# A nanobody interface with a Treponema DUF4325 protein

The target was a DUF4325 domain-containing protein from Treponema. Its modelled site combined helical surfaces with neighbouring strands and a loop.

Target sequence: MEYQMDKYGTNITNEEVTSKLSNDIMKIINDTKDEIITLNFGNIKLLSTIAARSIFKPIADKYNLEKMFQRIEMLNVEKDLRVILNHALNSLVSET

Starting nanobody: QVQLQESGGGLVQAGGSLRLSCAASGYTSLIIYMGWYRQAPGKEREFVAAITLTRITEYADSVKGRFTISRDNAKNTVYLQMNSLKPEDTAVYYCAARSLYRRSVLYWGQGTQVTVSS

This is the structural model for those sequences.
Amino acid sequence: MEYQMDKYGTNITNEEVTSKLSNDIMKIINDTKDEIITLNFGNIKLLSTIAARSIFKPIADKYNLEKMFQRIEMLNVEKDLRVILNHALNSLVSET
Amino acid sequence: QVQLQESGGGLVQAGGSLRLSCAASGYTSLIIYMGWYRQAPGKEREFVAAITLTRITEYADSVKGRFTISRDNAKNTVYLQMNSLKPEDTAVYYCAARSLYRRSVLYWGQGTQVTVSS
Repeated sequence: MEYQMDKYGTNITNEEVTSKLSNDIMKIINDTKDEIITLNFGNIKLLSTIAARSIFKPIADKYNLEKMFQRIEMLNVEKDLRVILNHALNSLVSET
Repeated sequence: QVQLQESGGGLVQAGGSLRLSCAASGYTSLIIYMGWYRQAPGKEREFVAAITLTRITEYADSVKGRFTISRDNAKNTVYLQMNSLKPEDTAVYYCAARSLYRRSVLYWGQGTQVTVSS
């Protein structure tokens, strides 16, 4: 199943956008059993580390990090966005 | 994309120990899975041990209690501490890794020879 990260715009920098994205992804995780959810970043222009944490921390808190990593993959993440996502996700790993 | 560099193989007497290392080089991915497989002459490649980014481990029954897998997330490096080695552990040991950005692909190292003599 593929989910478009640009659903609420191509700039992911504020809490309103990150909250909506996080809730959508958690609903898909809850409504599906073992399917991989492909998060497509193809059109994303801006993403901050704080925004990336705001998307994924609620998911990790609800499902734990191991289950979250088993259920998601990321598509079309350009090199600069990978730096940001790696920092955000590694910070979640180090808290546990 | 993901390049894996193994080290630490060699020749050791039965009952001895070796420590294998595997580093994922370059900036490319969040490595959510790292592990070891081995292939003895004339046999198929078999699973040995794996560890996830959140440090959940899995071991083949034949190595439980003797081998310990660990990882350093800051270095993207996995280690395999092999104790109480047996001649049956003689094989080429391959590092494997899976990235969050391409989960369907399992990346492989070049392999390192472990030889356990009687």

Residues were numbered sequentially along each chain, without an antibody numbering scheme. Of the nanobody's binding loops, CDR1 initially lay along the target helix bearing R82 and N86, CDR2 beside target E66 and F69, and CDR3 against the strand bearing M74.

All structures were computed, and each mutation's effect was deduced from those predictions rather than measured. Every step altered the working design, the best sequence found up to that point.

## The loops against the helices

The first step, Y101H in CDR3, came out far behind the starting design in the prediction. The tyrosine had rested against target M74, V77 and R82 and hydrogen-bonded to N86. With histidine the nanobody could not be reliably placed, perhaps because the smaller ring could not span these partners.

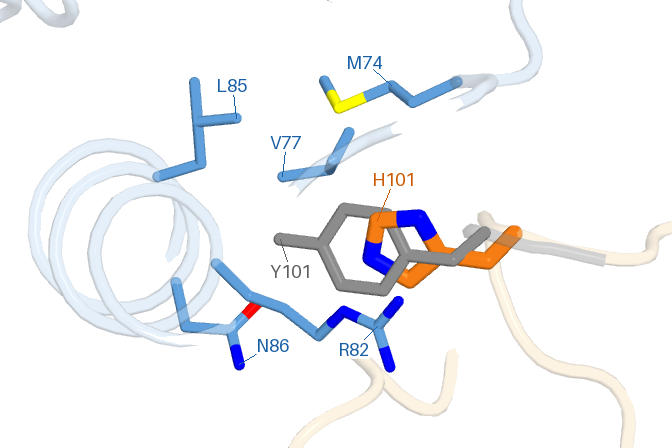
Y101H beside target M74, V77, R82 and N86, with the old side chain gray, the new one orange and target residues blue. Dashes in these pictures mark polar contacts in a single prediction; a bond that most other predictions lack is treated as absent in the text.

L30Y in CDR1 came out level and was not kept. Tyrosine preserved leucine's contacts with target F69, N86 and L89 and added a hydrogen bond to N90, while binder T54 lost touch with target F69. Gain and loss may have cancelled.

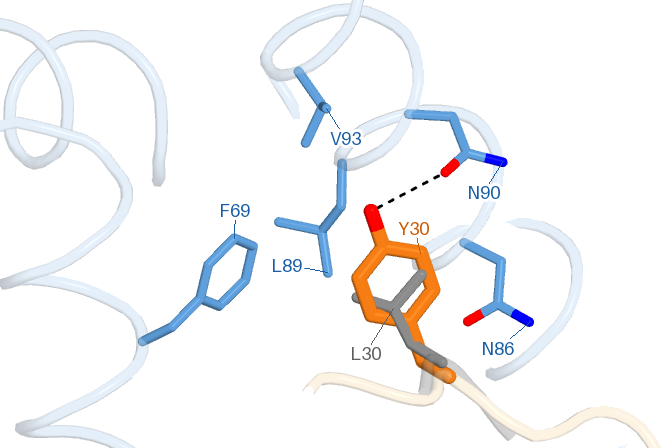
L30Y among target F69, N86, L89 and N90.

In CDR2, L53I left the prediction essentially unchanged, so leucine stayed. Both isomers lay against target F69 and V93, suggesting that this hydrophobic patch tolerated either branching pattern.

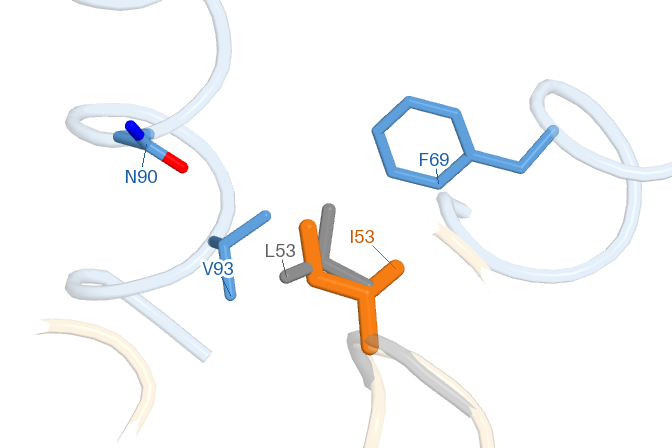
L53I with target F69, N90 and V93.

S29A in CDR1 finished about even with the working design and was set aside. Serine had only grazed target R82 and N86, and alanine grazed N86 alone. Binder T28 lost its backbone hydrogen bond to target R82 at no evident cost.

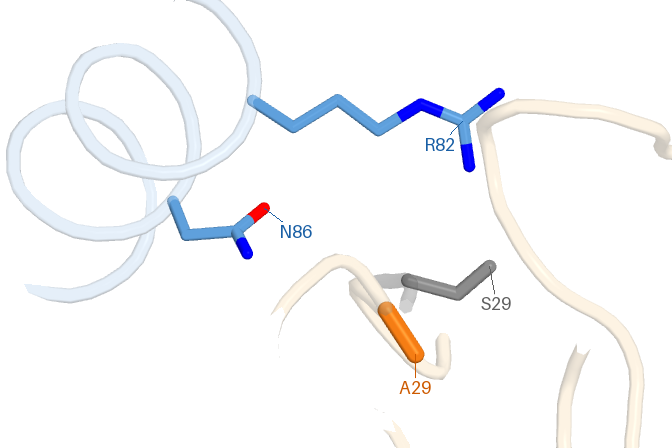
S29A near target R82 and N86.

## CDR3 and the target strand

L100I came out ahead in the prediction and entered the working design. Isoleucine retained the contacts with target F69 and I72 and the main-chain hydrogen bond to M74, though it no longer nestled against that methionine. The contacts did not explain the gain, but isoleucine's preference for extended backbones may have suited pairing with a strand.

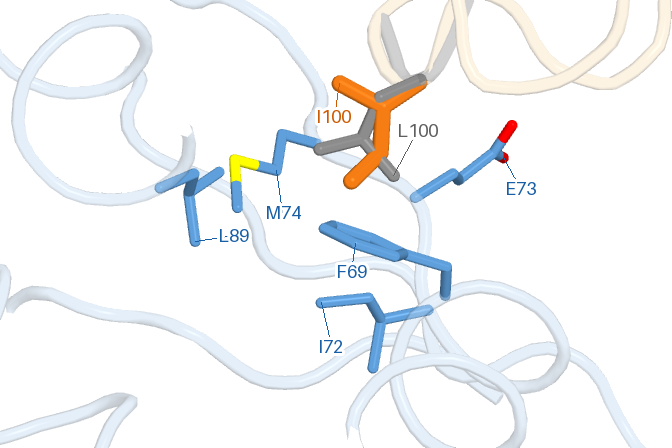
L100I alongside target F69, I72 and M74.

With Y101Q, the prediction fell far behind. Tyrosine had been touching target M74, V77, R82 and N86, with hydrogen bonds to N86 and the R82 backbone. Glutamine gave no dependable arrangement, suggesting that a flexible amide could not replace the broad ring and its hydroxyl.

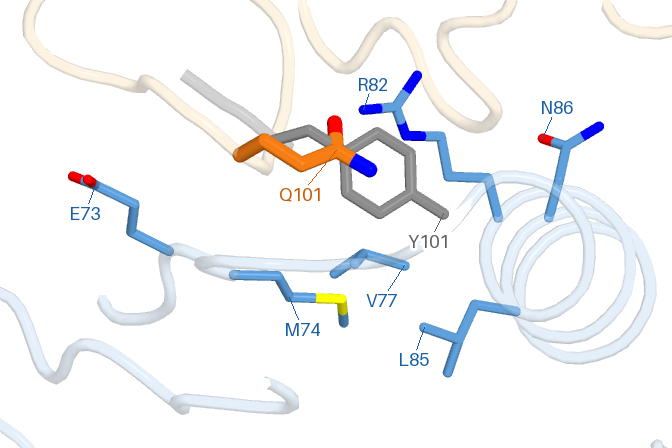
Y101Q amid target M74, V77, R82 and N86.

R102G moved ahead in the prediction and was carried forward with L100I. Arginine had scarcely reached target E73, whereas glycine formed a backbone-to-backbone hydrogen bond with M74. Binder Y101 gained contact with target L85, and binder R103 exchanged its links to target F69 and Q70 for a salt bridge with E73. Glycine's flexibility plausibly let the loop settle along the strand.

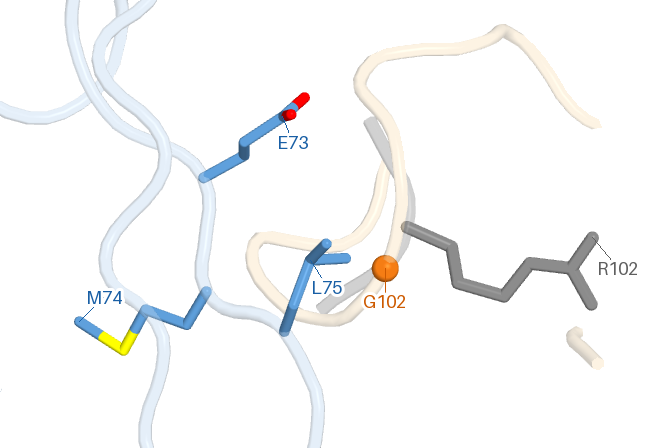
R102G next to target E73, M74 and L75.

R98L came out far behind, and the complex could not be modelled with confidence. The arginine had made no consistent target contact, so direct interactions offered no explanation. It may have supported the shape of CDR3.

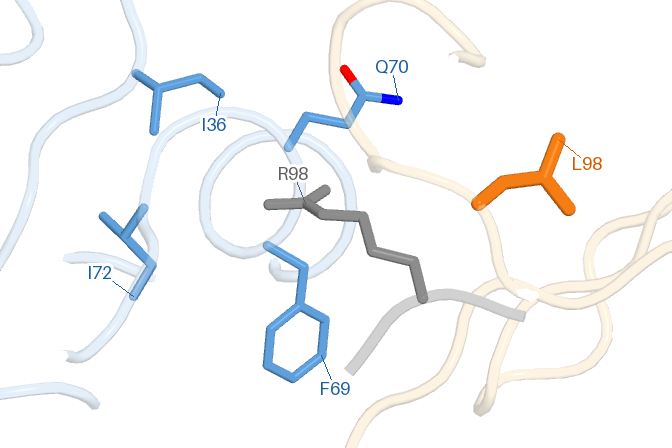
R98L superimposed on the earlier pose, with target I36, F69, Q70 and I72.

## CDR2 and CDR1 on the helical face

T54S was on a par with the working design and was not adopted. Serine kept the hydrogen bond to target E66 but gave up contact with L65, implying that threonine's methyl group contributed little.

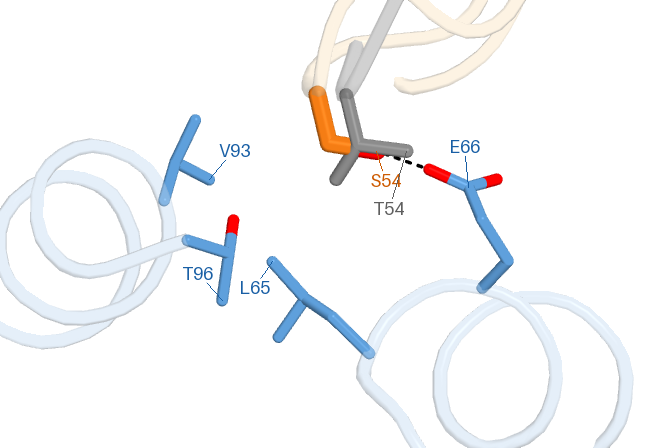
T54S near target L65, E66 and V93.

The prediction put L30P far behind. Leucine had leaned on target L89, and the proline variant found no convincing position. Since tyrosine had been tolerated earlier, the likely problem was proline's constrained backbone, missing amide hydrogen or shorter reach.

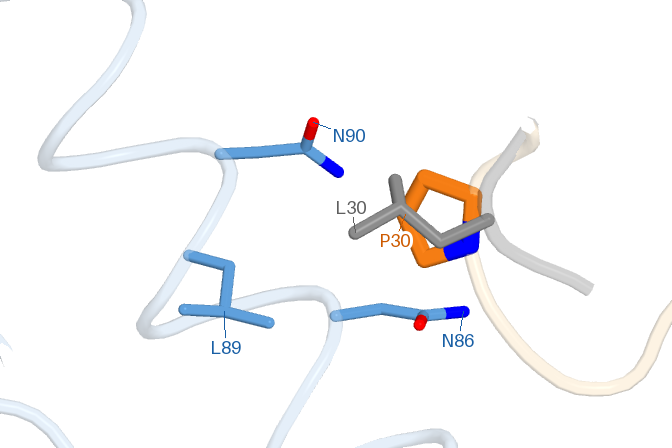
L30P overlaid on the earlier pose, beside target N86, L89 and N90.

T54R came out behind the working design. Arginine still touched target L65, reached V93 and replaced the hydrogen bond to E66 with a salt bridge. These added contacts did not account for the setback, although confining a long, charged side chain where threonine or serine sufficed may have been costly.

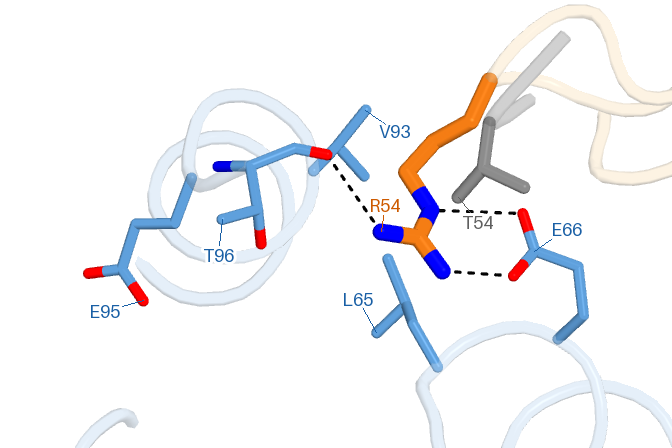
T54R with target L65, E66, V93 and E95.

## The strand edge

G102F fell behind in the prediction. Phenylalanine reached target R82, but the main-chain bond to M74 disappeared. Binder Y101 lost target L85, and binder R103 swung from its salt bridge with target E73 back to F69 and Q70. This reversal supported the idea that glycine had allowed a closer fit.

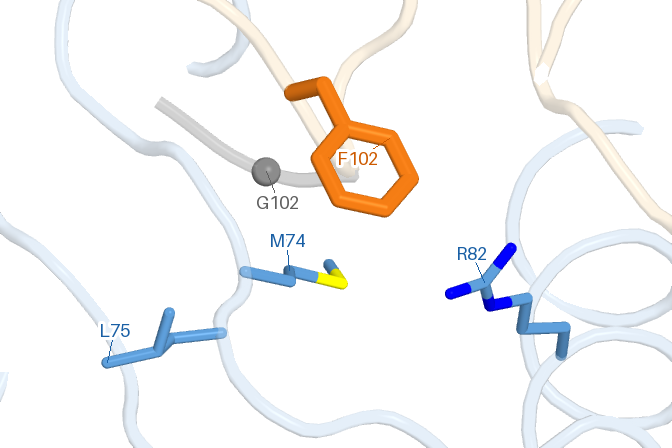
G102F beside target M74, L75 and R82.

R103N came out far behind. Arginine had hydrogen-bonded to target T38, lain against L75 and paired with the charge of E73. Asparagine, shorter and neutral, could form no such salt bridge, which may explain why the nanobody's placement became uncertain.

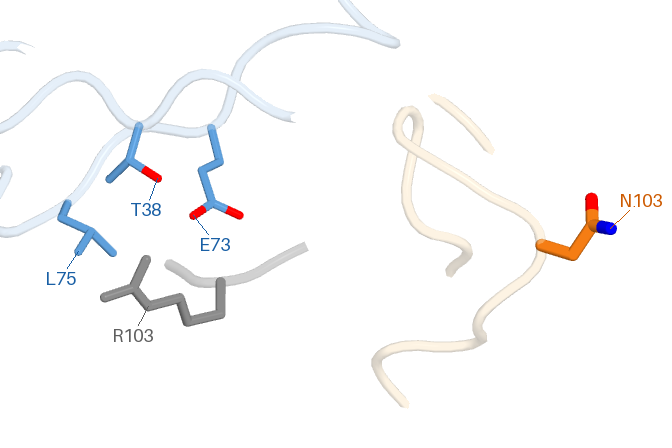
R103N laid over the earlier pose, with target T38, E73 and L75.

## Around target R82 and F69

T28P in CDR1 came out ahead in the prediction and joined the working design. Proline kept threonine's contact and backbone hydrogen bond with target R82, while trading V83 for K79. New hydrogen bonds linked binder Y27 to the target K79 backbone, and the binder S29 backbone to target N86. Proline may have held the loop in a shape that matched the helix.

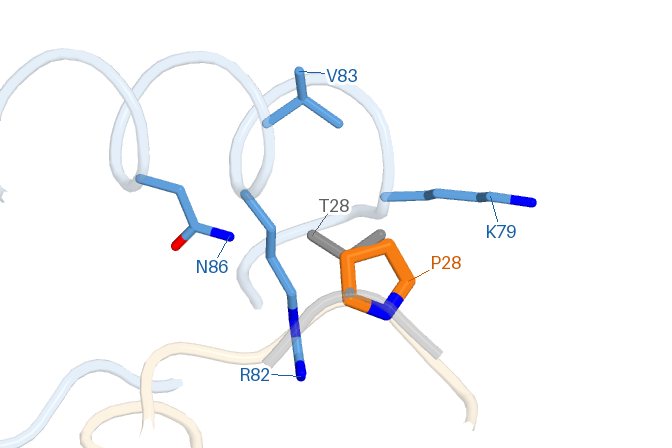
T28P against target K79, R82, V83 and N86.

Y101D landed far behind, with no trustworthy model of the complex. Tyrosine had sat among target M74, V77, R82, L85 and N86, still hydrogen-bonded to N86 and the R82 backbone. Aspartate probably left this partly hydrophobic pocket underfilled while introducing a charge that was costly to bury.

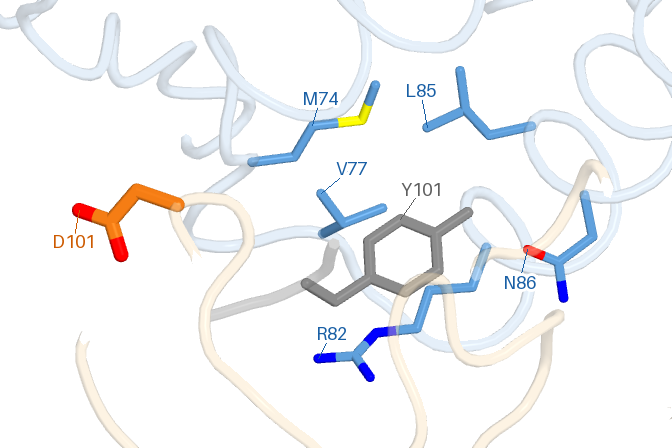
Y101D superimposed on the earlier pose, among target M74, V77, R82, L85 and N86.

In CDR1, I32M came out far behind in the prediction. Isoleucine had rested on target F69, whereas methionine left the binding mode unresolved. Both are hydrophobic, so the compact, branched shape may have been what mattered.

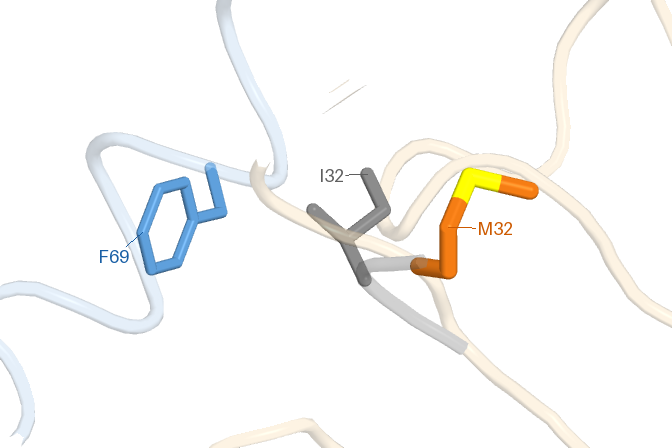
I32M overlaid on the earlier pose, beside target F69.

## The interface as a whole

The best design, T28P+L100I+R102G, came out far ahead of the starting nanobody in the prediction and had a confidently modelled interface.

Final sequence: QVQLQESGGGLVQAGGSLRLSCAASGYPSLIIYMGWYRQAPGKEREFVAAITLTRITEYADSVKGRFTISRDNAKNTVYLQMNSLKPEDTAVYYCAARSIYGRSVLYWGQGTQVTVSS

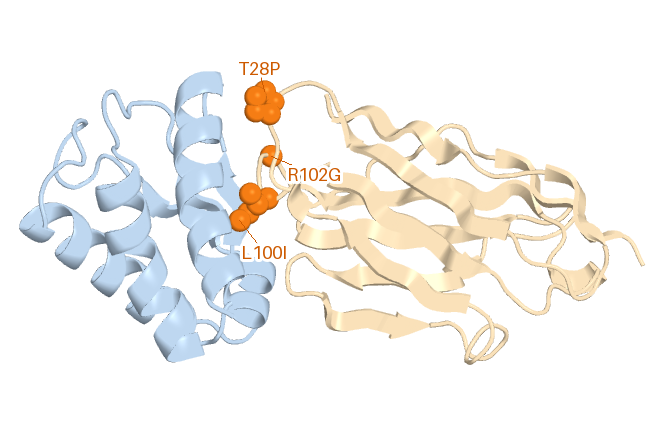
The final complex, with the target pale blue, the binder pale orange and side chains differing from the start as orange spheres.

The predictions favoured a CDR3 that paired its backbone with target M74, using isoleucine at binder position 100 and glycine at 102. They also favoured tyrosine at 101, spanning target M74 to N86, and a long, positive arginine at 103 facing target E73. Binder R98 was preferred to leucine despite lacking steady contact.

Along the helices, the models preferred proline at binder position 28, isoleucine at 32 against target F69, and a small hydroxyl side chain at 54 for target E66. They accepted serine or alanine at binder position 29, leucine or tyrosine at 30, and leucine or isoleucine at 53. The binder substitutions predicted to be worth avoiding were smaller polar residues at 101, bulk at 102, asparagine at 103, proline at 30, methionine at 32 and arginine at 54.